Designing an antibody Fv against a clostridial XRE family regulator

A glutamine on a helix of the target, surrounded by the antibody's light-chain loops, is the landmark of this binding site. The target is an XRE family transcriptional regulator from Clostridia, or possibly one domain of it.

Target sequence: MSIGANTRRLRIEAGLTQATLATQIGIGTSMLCQIERGTKTLTLPLAAEVARVLDCSIYDLLDEEVSKCKTA

Starting Fv: VH: QVQLQQSGAELVKPGASVKLSCTPSGFTSTDLTIQWVKQRPEQGLEWIGRISPRSGSTKYDPKFQGKATITADTSSNTAYLQLSSLTSEDTAVYYCASADIEYSDSIAFLYWGQGTTVTVSS VL: DIEMTQSPSSLGVSVGEKVTMSCKSSQNLAVANGNKYPLAWYQQKPGQSPKLLIYWASTRQSGVPDRFTGTGSGTDFTLTISSVKAEDLAVYYCQQGYVTRPTFGAGTKLELK

The predicted pose of the binder on its target:
């Protein structure tokens, strides 16, 4: 699943509107919509804010196959 | 008229299990995330967890892992809270709650059920 | 966990009196832009469910009388009732919404003298 699709899924599961999550992470609702659709990149600082609000790991937002880190 | 309707009071014995229900009505959306909150007598509010009825996805406060099981029936949109291995510490009022899904831009709980009293006694 | 500390635990007042109660968080609640605080206040009357009064620290929920005012920033938040009525006798709880796993204060009980 894409980062935008994971963000949308986890937001909905937490019971949040796009407006609620957008306000919590300090962006406009339209920008969050674009991020969820994949037409704008979820930056690392914003991903950290999303993970904070949703009480999840930043890795829950990433495509698990793409997000695997080789530096361990 | 928007409402969260909870099941009736329960008197149960230690070691038993109980299953409480919460049914939304009057909401325009059927994908309403339901929160569960515990309030022991003369004490504050503790968040237990939540469920998204459509996906069945749950989240729990770590203190309630193994004690509480939250489920949902998507056909009725009813959420359930099951409490296992009951002790006197489980005697409380249990609320279901939900945030505003139309107008609120915050996580605050606008809608609350009437509460279900569970009394654990020998 | 974000700990929410309310004071006083109990407060005696006369009808018509101005009342102030405190809620403090164990960490700064400012969301990304630094100007908004996801802090809610609830009123719970005896035998009733909690009722949302204030969200975003200072925004009154629809139908809440304007004698209820929320203020504060950072870690320090205040609920003020400008002129207490008998119907305001309740326990008042604050709640952080900084994360979707919320925590509540222990409450401030408002009683008549």

All structures and outcomes here are computed predictions, and none is a measurement. Numbering runs sequentially along each chain. Binder residues carry the prefix VH or VL, and unprefixed residues belong to the target.

At the start, VL loops gather around that glutamine, Q24, and CDR-L3 also follows R52 through D55. VH covers E13 through G15 and reaches A19, T20 and D55. Each step is compared with the best design so far, called the working design.

1. VL V31H and VL V99D replace valines that rest against Q24 and R52, respectively. Predicted affinity decreases sharply, and the starting Fv remains the working design. The variant cannot be placed reliably on the target, so its contacts are unknown. Aspartate might seem a natural partner for R52, but nonpolar packing by one or both valines may matter more.

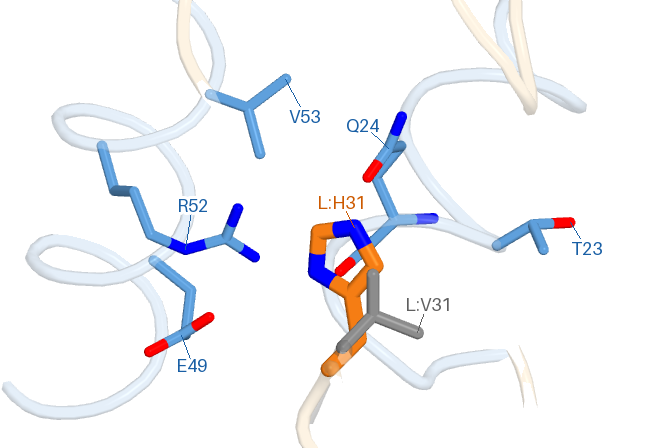
VL V31H overlaid on the earlier pose near T23, Q24, E49, R52 and V53, with the old side chain gray, the new one orange and target residues blue. In every panel, a dashed line is a polar contact in that particular model; the discussion ignores those that don't recur across predictions.

2. VH K59V replaces a lysine hydrogen-bonded to the D55 backbone. VL T100A shortens a threonine that touches A14, L16 and V53 and bonds to the V53 and L54 backbones. The variant is expected to be a weaker binder and is dropped. No dependable pose emerges, though both changes remove side-chain hydrogen bonding and surface for packing.

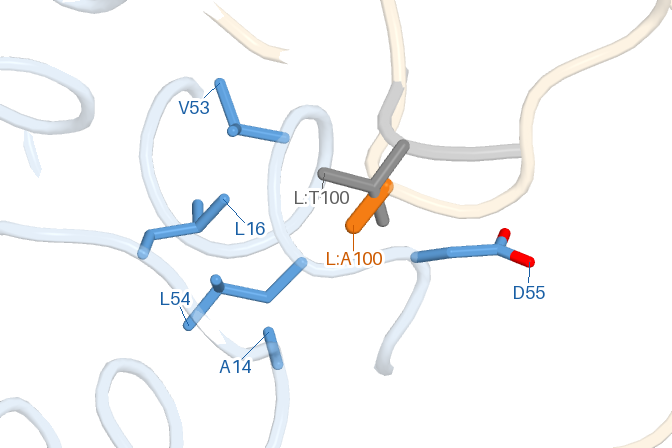
VL T100A with target A14, L16, V53, L54 and D55.

3. VL T100M changes only that threonine, which lies against A14, L16 and V53. Predicted affinity increases, and methionine enters the working design. It keeps this packing and the backbone-to-backbone bond with V53, while giving up threonine's other hydrogen bonds. VH R50 gains a bond to the E13 backbone, and VL R101 settles against D55. A flexible, nonpolar side chain probably suits this hydrophobic patch better than a hydroxyl does.

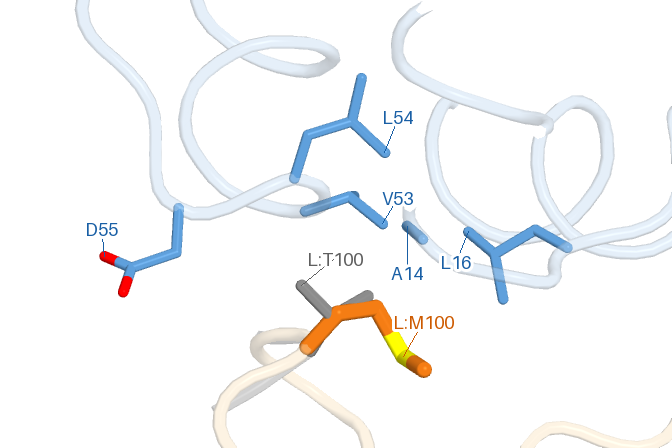
VL T100M with target A14, L16, V53, L54 and D55.

4. VH S52E alters a serine touching E13, and VH D105G removes an aspartate that grazes A19 and T20. Predicted affinity decreases, so neither is kept. The glutamate touches I12 and E13 and the glycine backbone bonds to T20, but VH S55 loses its bond to E13 and VL M100 leaves A14. Repulsion between the neighbouring glutamates or a floppier CDR-H3 could be responsible.

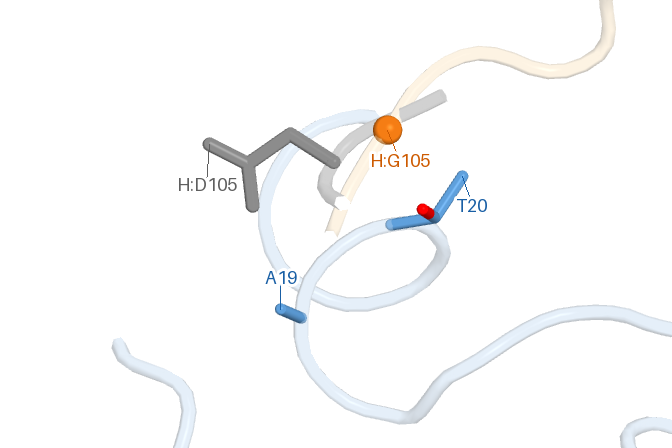
VH D105G beside target A19 and T20.

5. VL V31W enlarges a valine next to Q24, while VL W56S removes a ring lying against T23 and Q24. A much weaker binder is expected, and the working design stands. Without a trustworthy pose, crowding at the first position and lost aromatic packing at the second are both plausible causes.

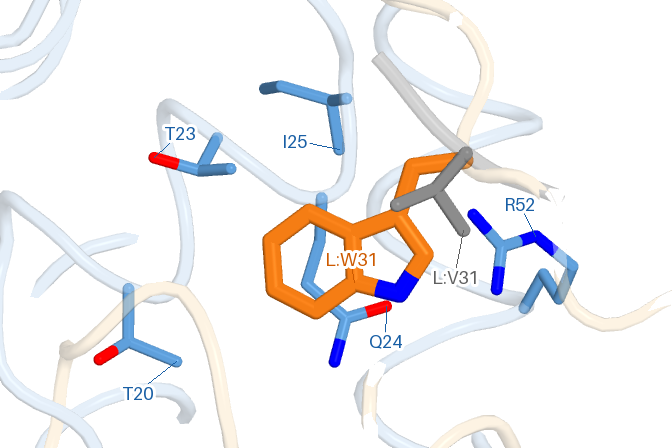
VL V31W overlaid on the earlier pose near T20, T23, Q24, I25 and R52.

6. VH S52K replaces the serine beside E13. VL Y98W replaces a tyrosine that leans on R52 and bonds to it through its backbone. Predicted affinity decreases greatly, and the pair is discarded. No reliable contacts are available to explain this, but placing a positive charge near E13 is evidently not enough in this combination.

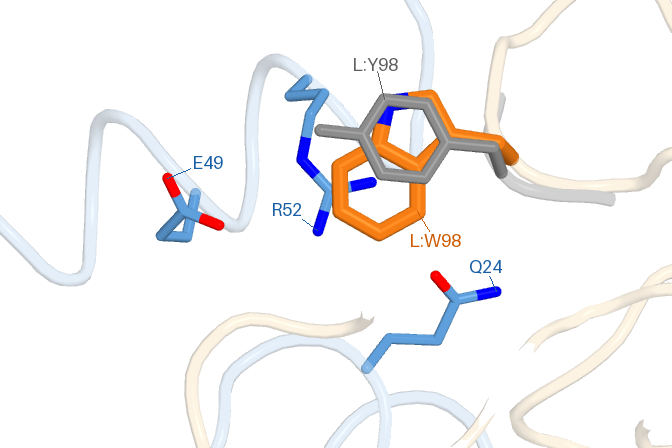
VL Y98W overlaid on the earlier pose near Q24, E49 and R52.

7. VH S104D changes a serine that now only brushes T17. Predicted affinity is essentially unchanged, so serine stays. The aspartate bonds to T20 through its backbone, an interaction that makes no direct use of the new charge.

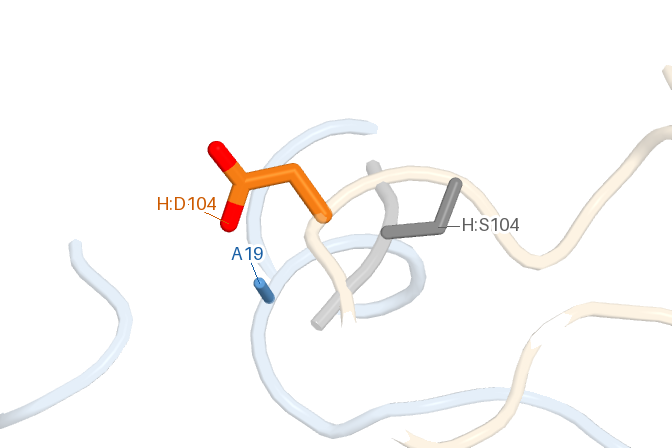
VH S104D beside target A19.

8. VH T33V replaces a threonine that touches G15 and bonds to the I12 and E13 backbones. VH D105P replaces the aspartate grazing A19 and T20. The result is expected to be a stronger binder and becomes the working design. Valine fits against E13, A14 and G15, while proline only skims T20. VH D31, VH S55 and VH I107 gain packing on I12, E13 and L16, respectively, although VL M100 loses its own. A closer valine fit or a stiffer CDR-H3 may account for the gain.

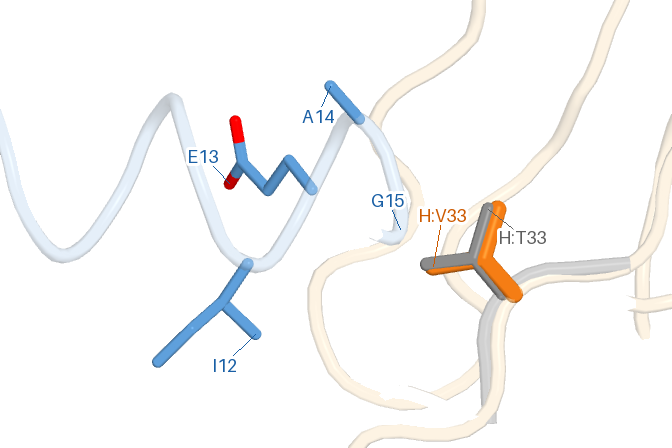
VH T33V with target I12, E13, A14 and G15.

9. VH R50L removes an arginine that bonds to the E13 backbone and touches A14. VH S104R replaces a serine whose backbone now bonds to T20. Predicted affinity decreases steeply, and both are rejected. The pose is uncertain, but leucine cannot supply arginine's side-chain hydrogen bond, and added bulk in CDR-H3 may also interfere.

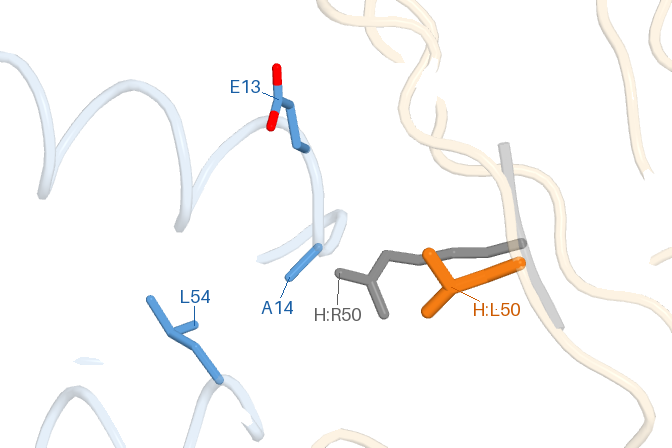
VH R50L overlaid on the earlier pose near E13, A14 and L54.

10. VH I107F enlarges an isoleucine resting on L16, and VL P38G removes a proline resting on Q24. This variant is expected to be a far weaker binder and is set aside. Phenylalanine reaches L16, Q24 and V53, whereas glycine makes no lasting contact. VL M100 regains A14 and L16, but VH contacts with I12 and E13 are lost. The ring may displace VH, or glycine may loosen CDR-L1.

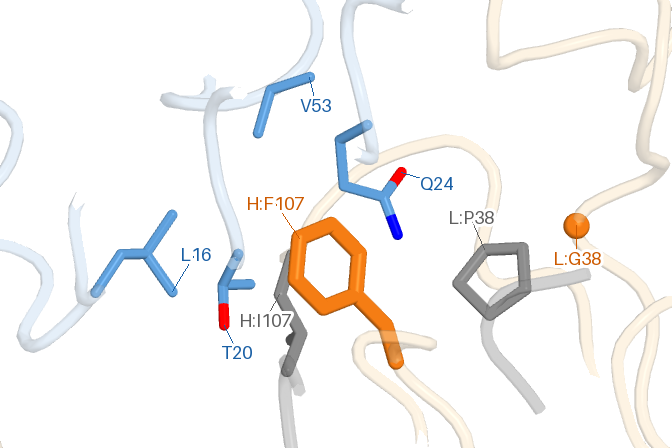
VH I107F and VL P38G with target L16, T20, Q24 and V53.

11. VH A99R lengthens an alanine that scarcely reaches G15, and VH I107T replaces the isoleucine on L16. Predicted affinity increases, and both changes are carried forward. Arginine bonds to the A14 backbone and lies along L16, while threonine meets Q24. VH I101 and VH P105 now touch T17, and VL W56 reaches T20. Arginine may take over the covering of L16 while adding a polar anchor, though neither change is tested alone.

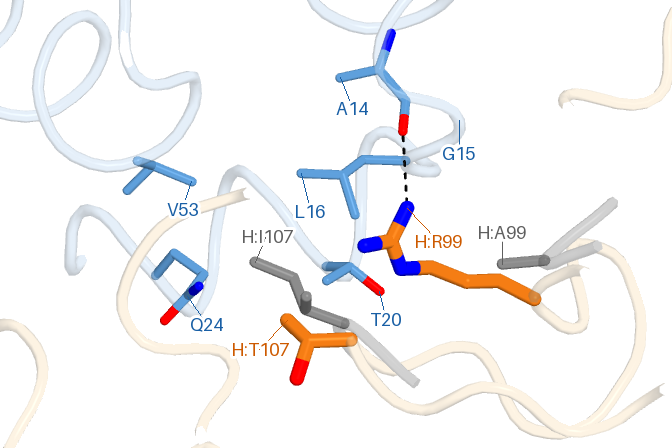
VH I107T and VH A99R with target A14, G15, L16, T20, Q24 and V53.

12. VH D100N neutralizes an aspartate in marginal contact with T17. VL M100Y replaces the methionine, now against L16, V53 and L54 and backbone-bonded to V53. A weaker binder is expected, so the working design is retained. Asparagine remains marginal. Tyrosine bonds to the A14 backbone and touches A14, L54 and D55, leaving L16 and V53. The bonds from VH R99 to A14 and VH S57 to E13 disappear, suggesting that the ring may disturb its neighbours.

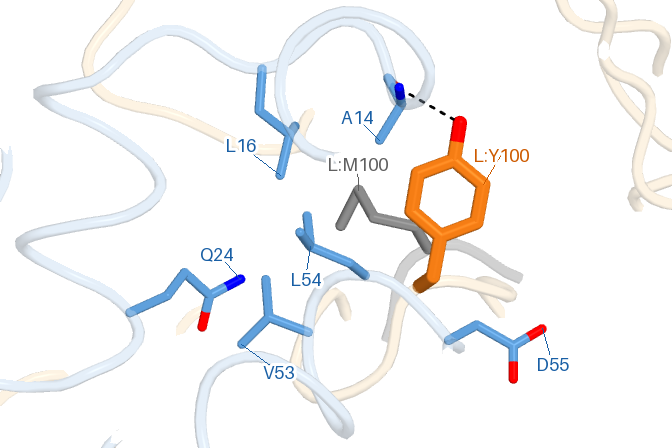
VL M100Y with target A14, L16, Q24, V53, L54 and D55.

13. VH T107R replaces the threonine against Q24. Predicted affinity decreases by a wide margin, and threonine stays. The variant has no convincing pose; a long, charged side chain probably fits poorly near Q24 and the hydrophobic L16 and V53.

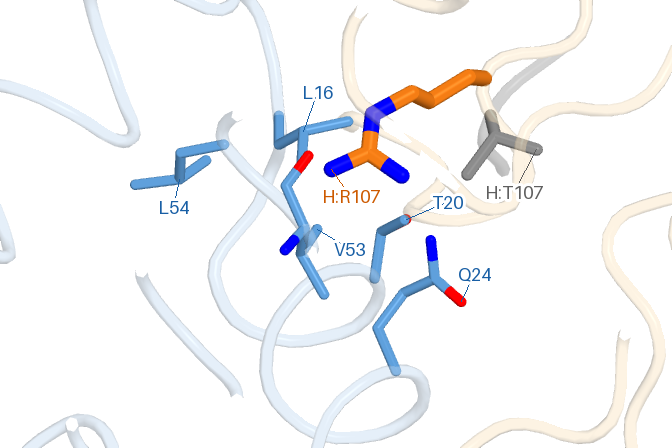
VH T107R overlaid on the earlier pose near L16, T20, Q24, V53 and L54.

14. VL N33Q extends an asparagine that now hardly reaches G26. Predicted affinity holds about level, and the change is not adopted. Glutamine bonds to the G26 backbone, but this may merely replace a bond to water.

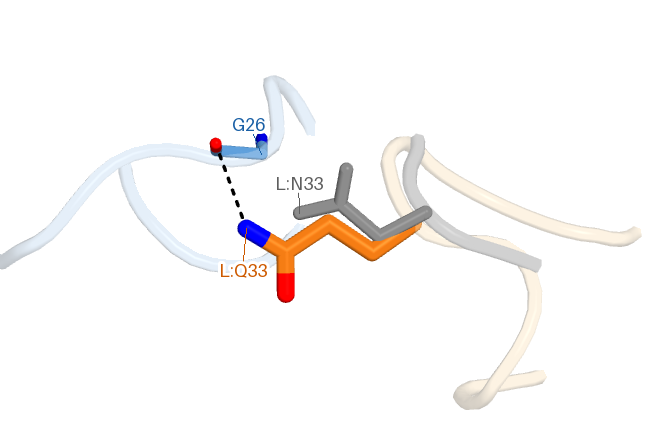
VL N33Q beside target G26.

15. VL G97M adds a side chain to a glycine whose backbone bonds to Q24. Predicted affinity decreases, so glycine remains. The bond survives and VH T107 gains contact with T20, but VH I101 and VH P105 leave T17, and VL W56 leaves T20. The added bulk likely shifts the adjacent loops.

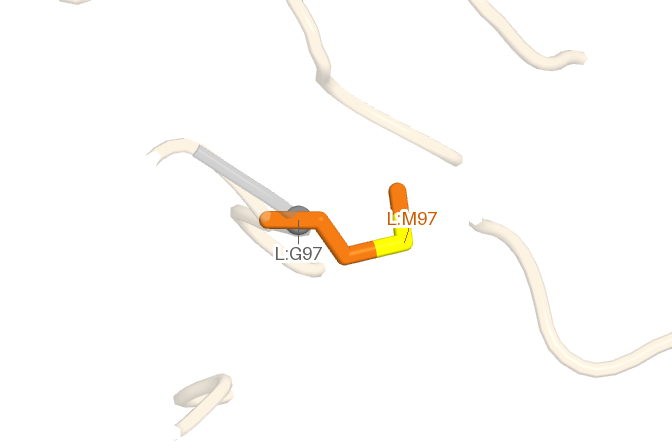
Close-up of VL G97M.

The best design is the one from step 11, carrying VH T33V, VH A99R, VH D105P, VH I107T and VL T100M. It has a confidently modelled interface and is expected to be a much stronger binder than the starting Fv.

Final Fv: VH: QVQLQQSGAELVKPGASVKLSCTPSGFTSTDLVIQWVKQRPEQGLEWIGRISPRSGSTKYDPKFQGKATITADTSSNTAYLQLSSLTSEDTAVYYCASRDIEYSPSTAFLYWGQGTTVTVSS VL: DIEMTQSPSSLGVSVGEKVTMSCKSSQNLAVANGNKYPLAWYQQKPGQSPKLLIYWASTRQSGVPDRFTGTGSGTDFTLTISSVKAEDLAVYYCQQGYVMRPTFGAGTKLELK

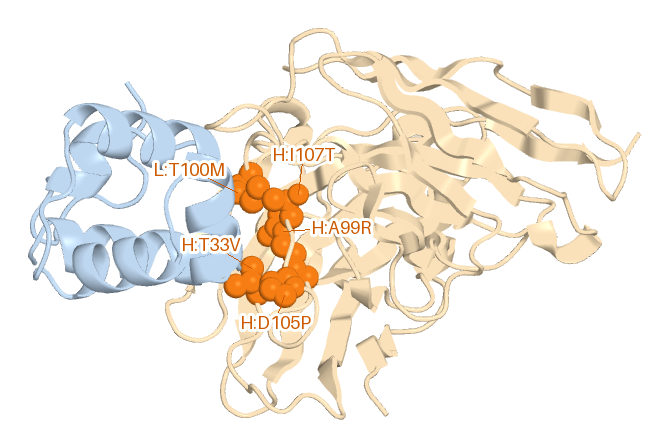
The final complex, with the target pale blue, the binder pale orange and side chains that differ from the start as orange spheres.

The predictions favor a flexible, nonpolar side chain at VL 100 against L16, V53 and L54, and methionine there is the only gain isolated by a single change. Along E13 to L16 they favor valine at VH 33 for packing and arginines at VH 50 and VH 99 for bonds to the target backbone, with proline at VH 105 near T17. These preferences rest on paired changes.

Around Q24, the favored arrangement is a compact threonine at VH 107 and glycine at VL 97, with packing from VL V31, VL P38 and VL W56. In the final model, VH S55 and VH S57 bond to E13, VL Y98 and VL V99 lie against R52, and VH K59 and VL R101 form salt bridges with D55.

The predictions most directly disfavor arginine at VH 107 and methionine's bulk at VL 97. Paired changes also caution against rings at VL 31, VL 100 or VH 107, charge at VH 52, and stripping away the packing around Q24.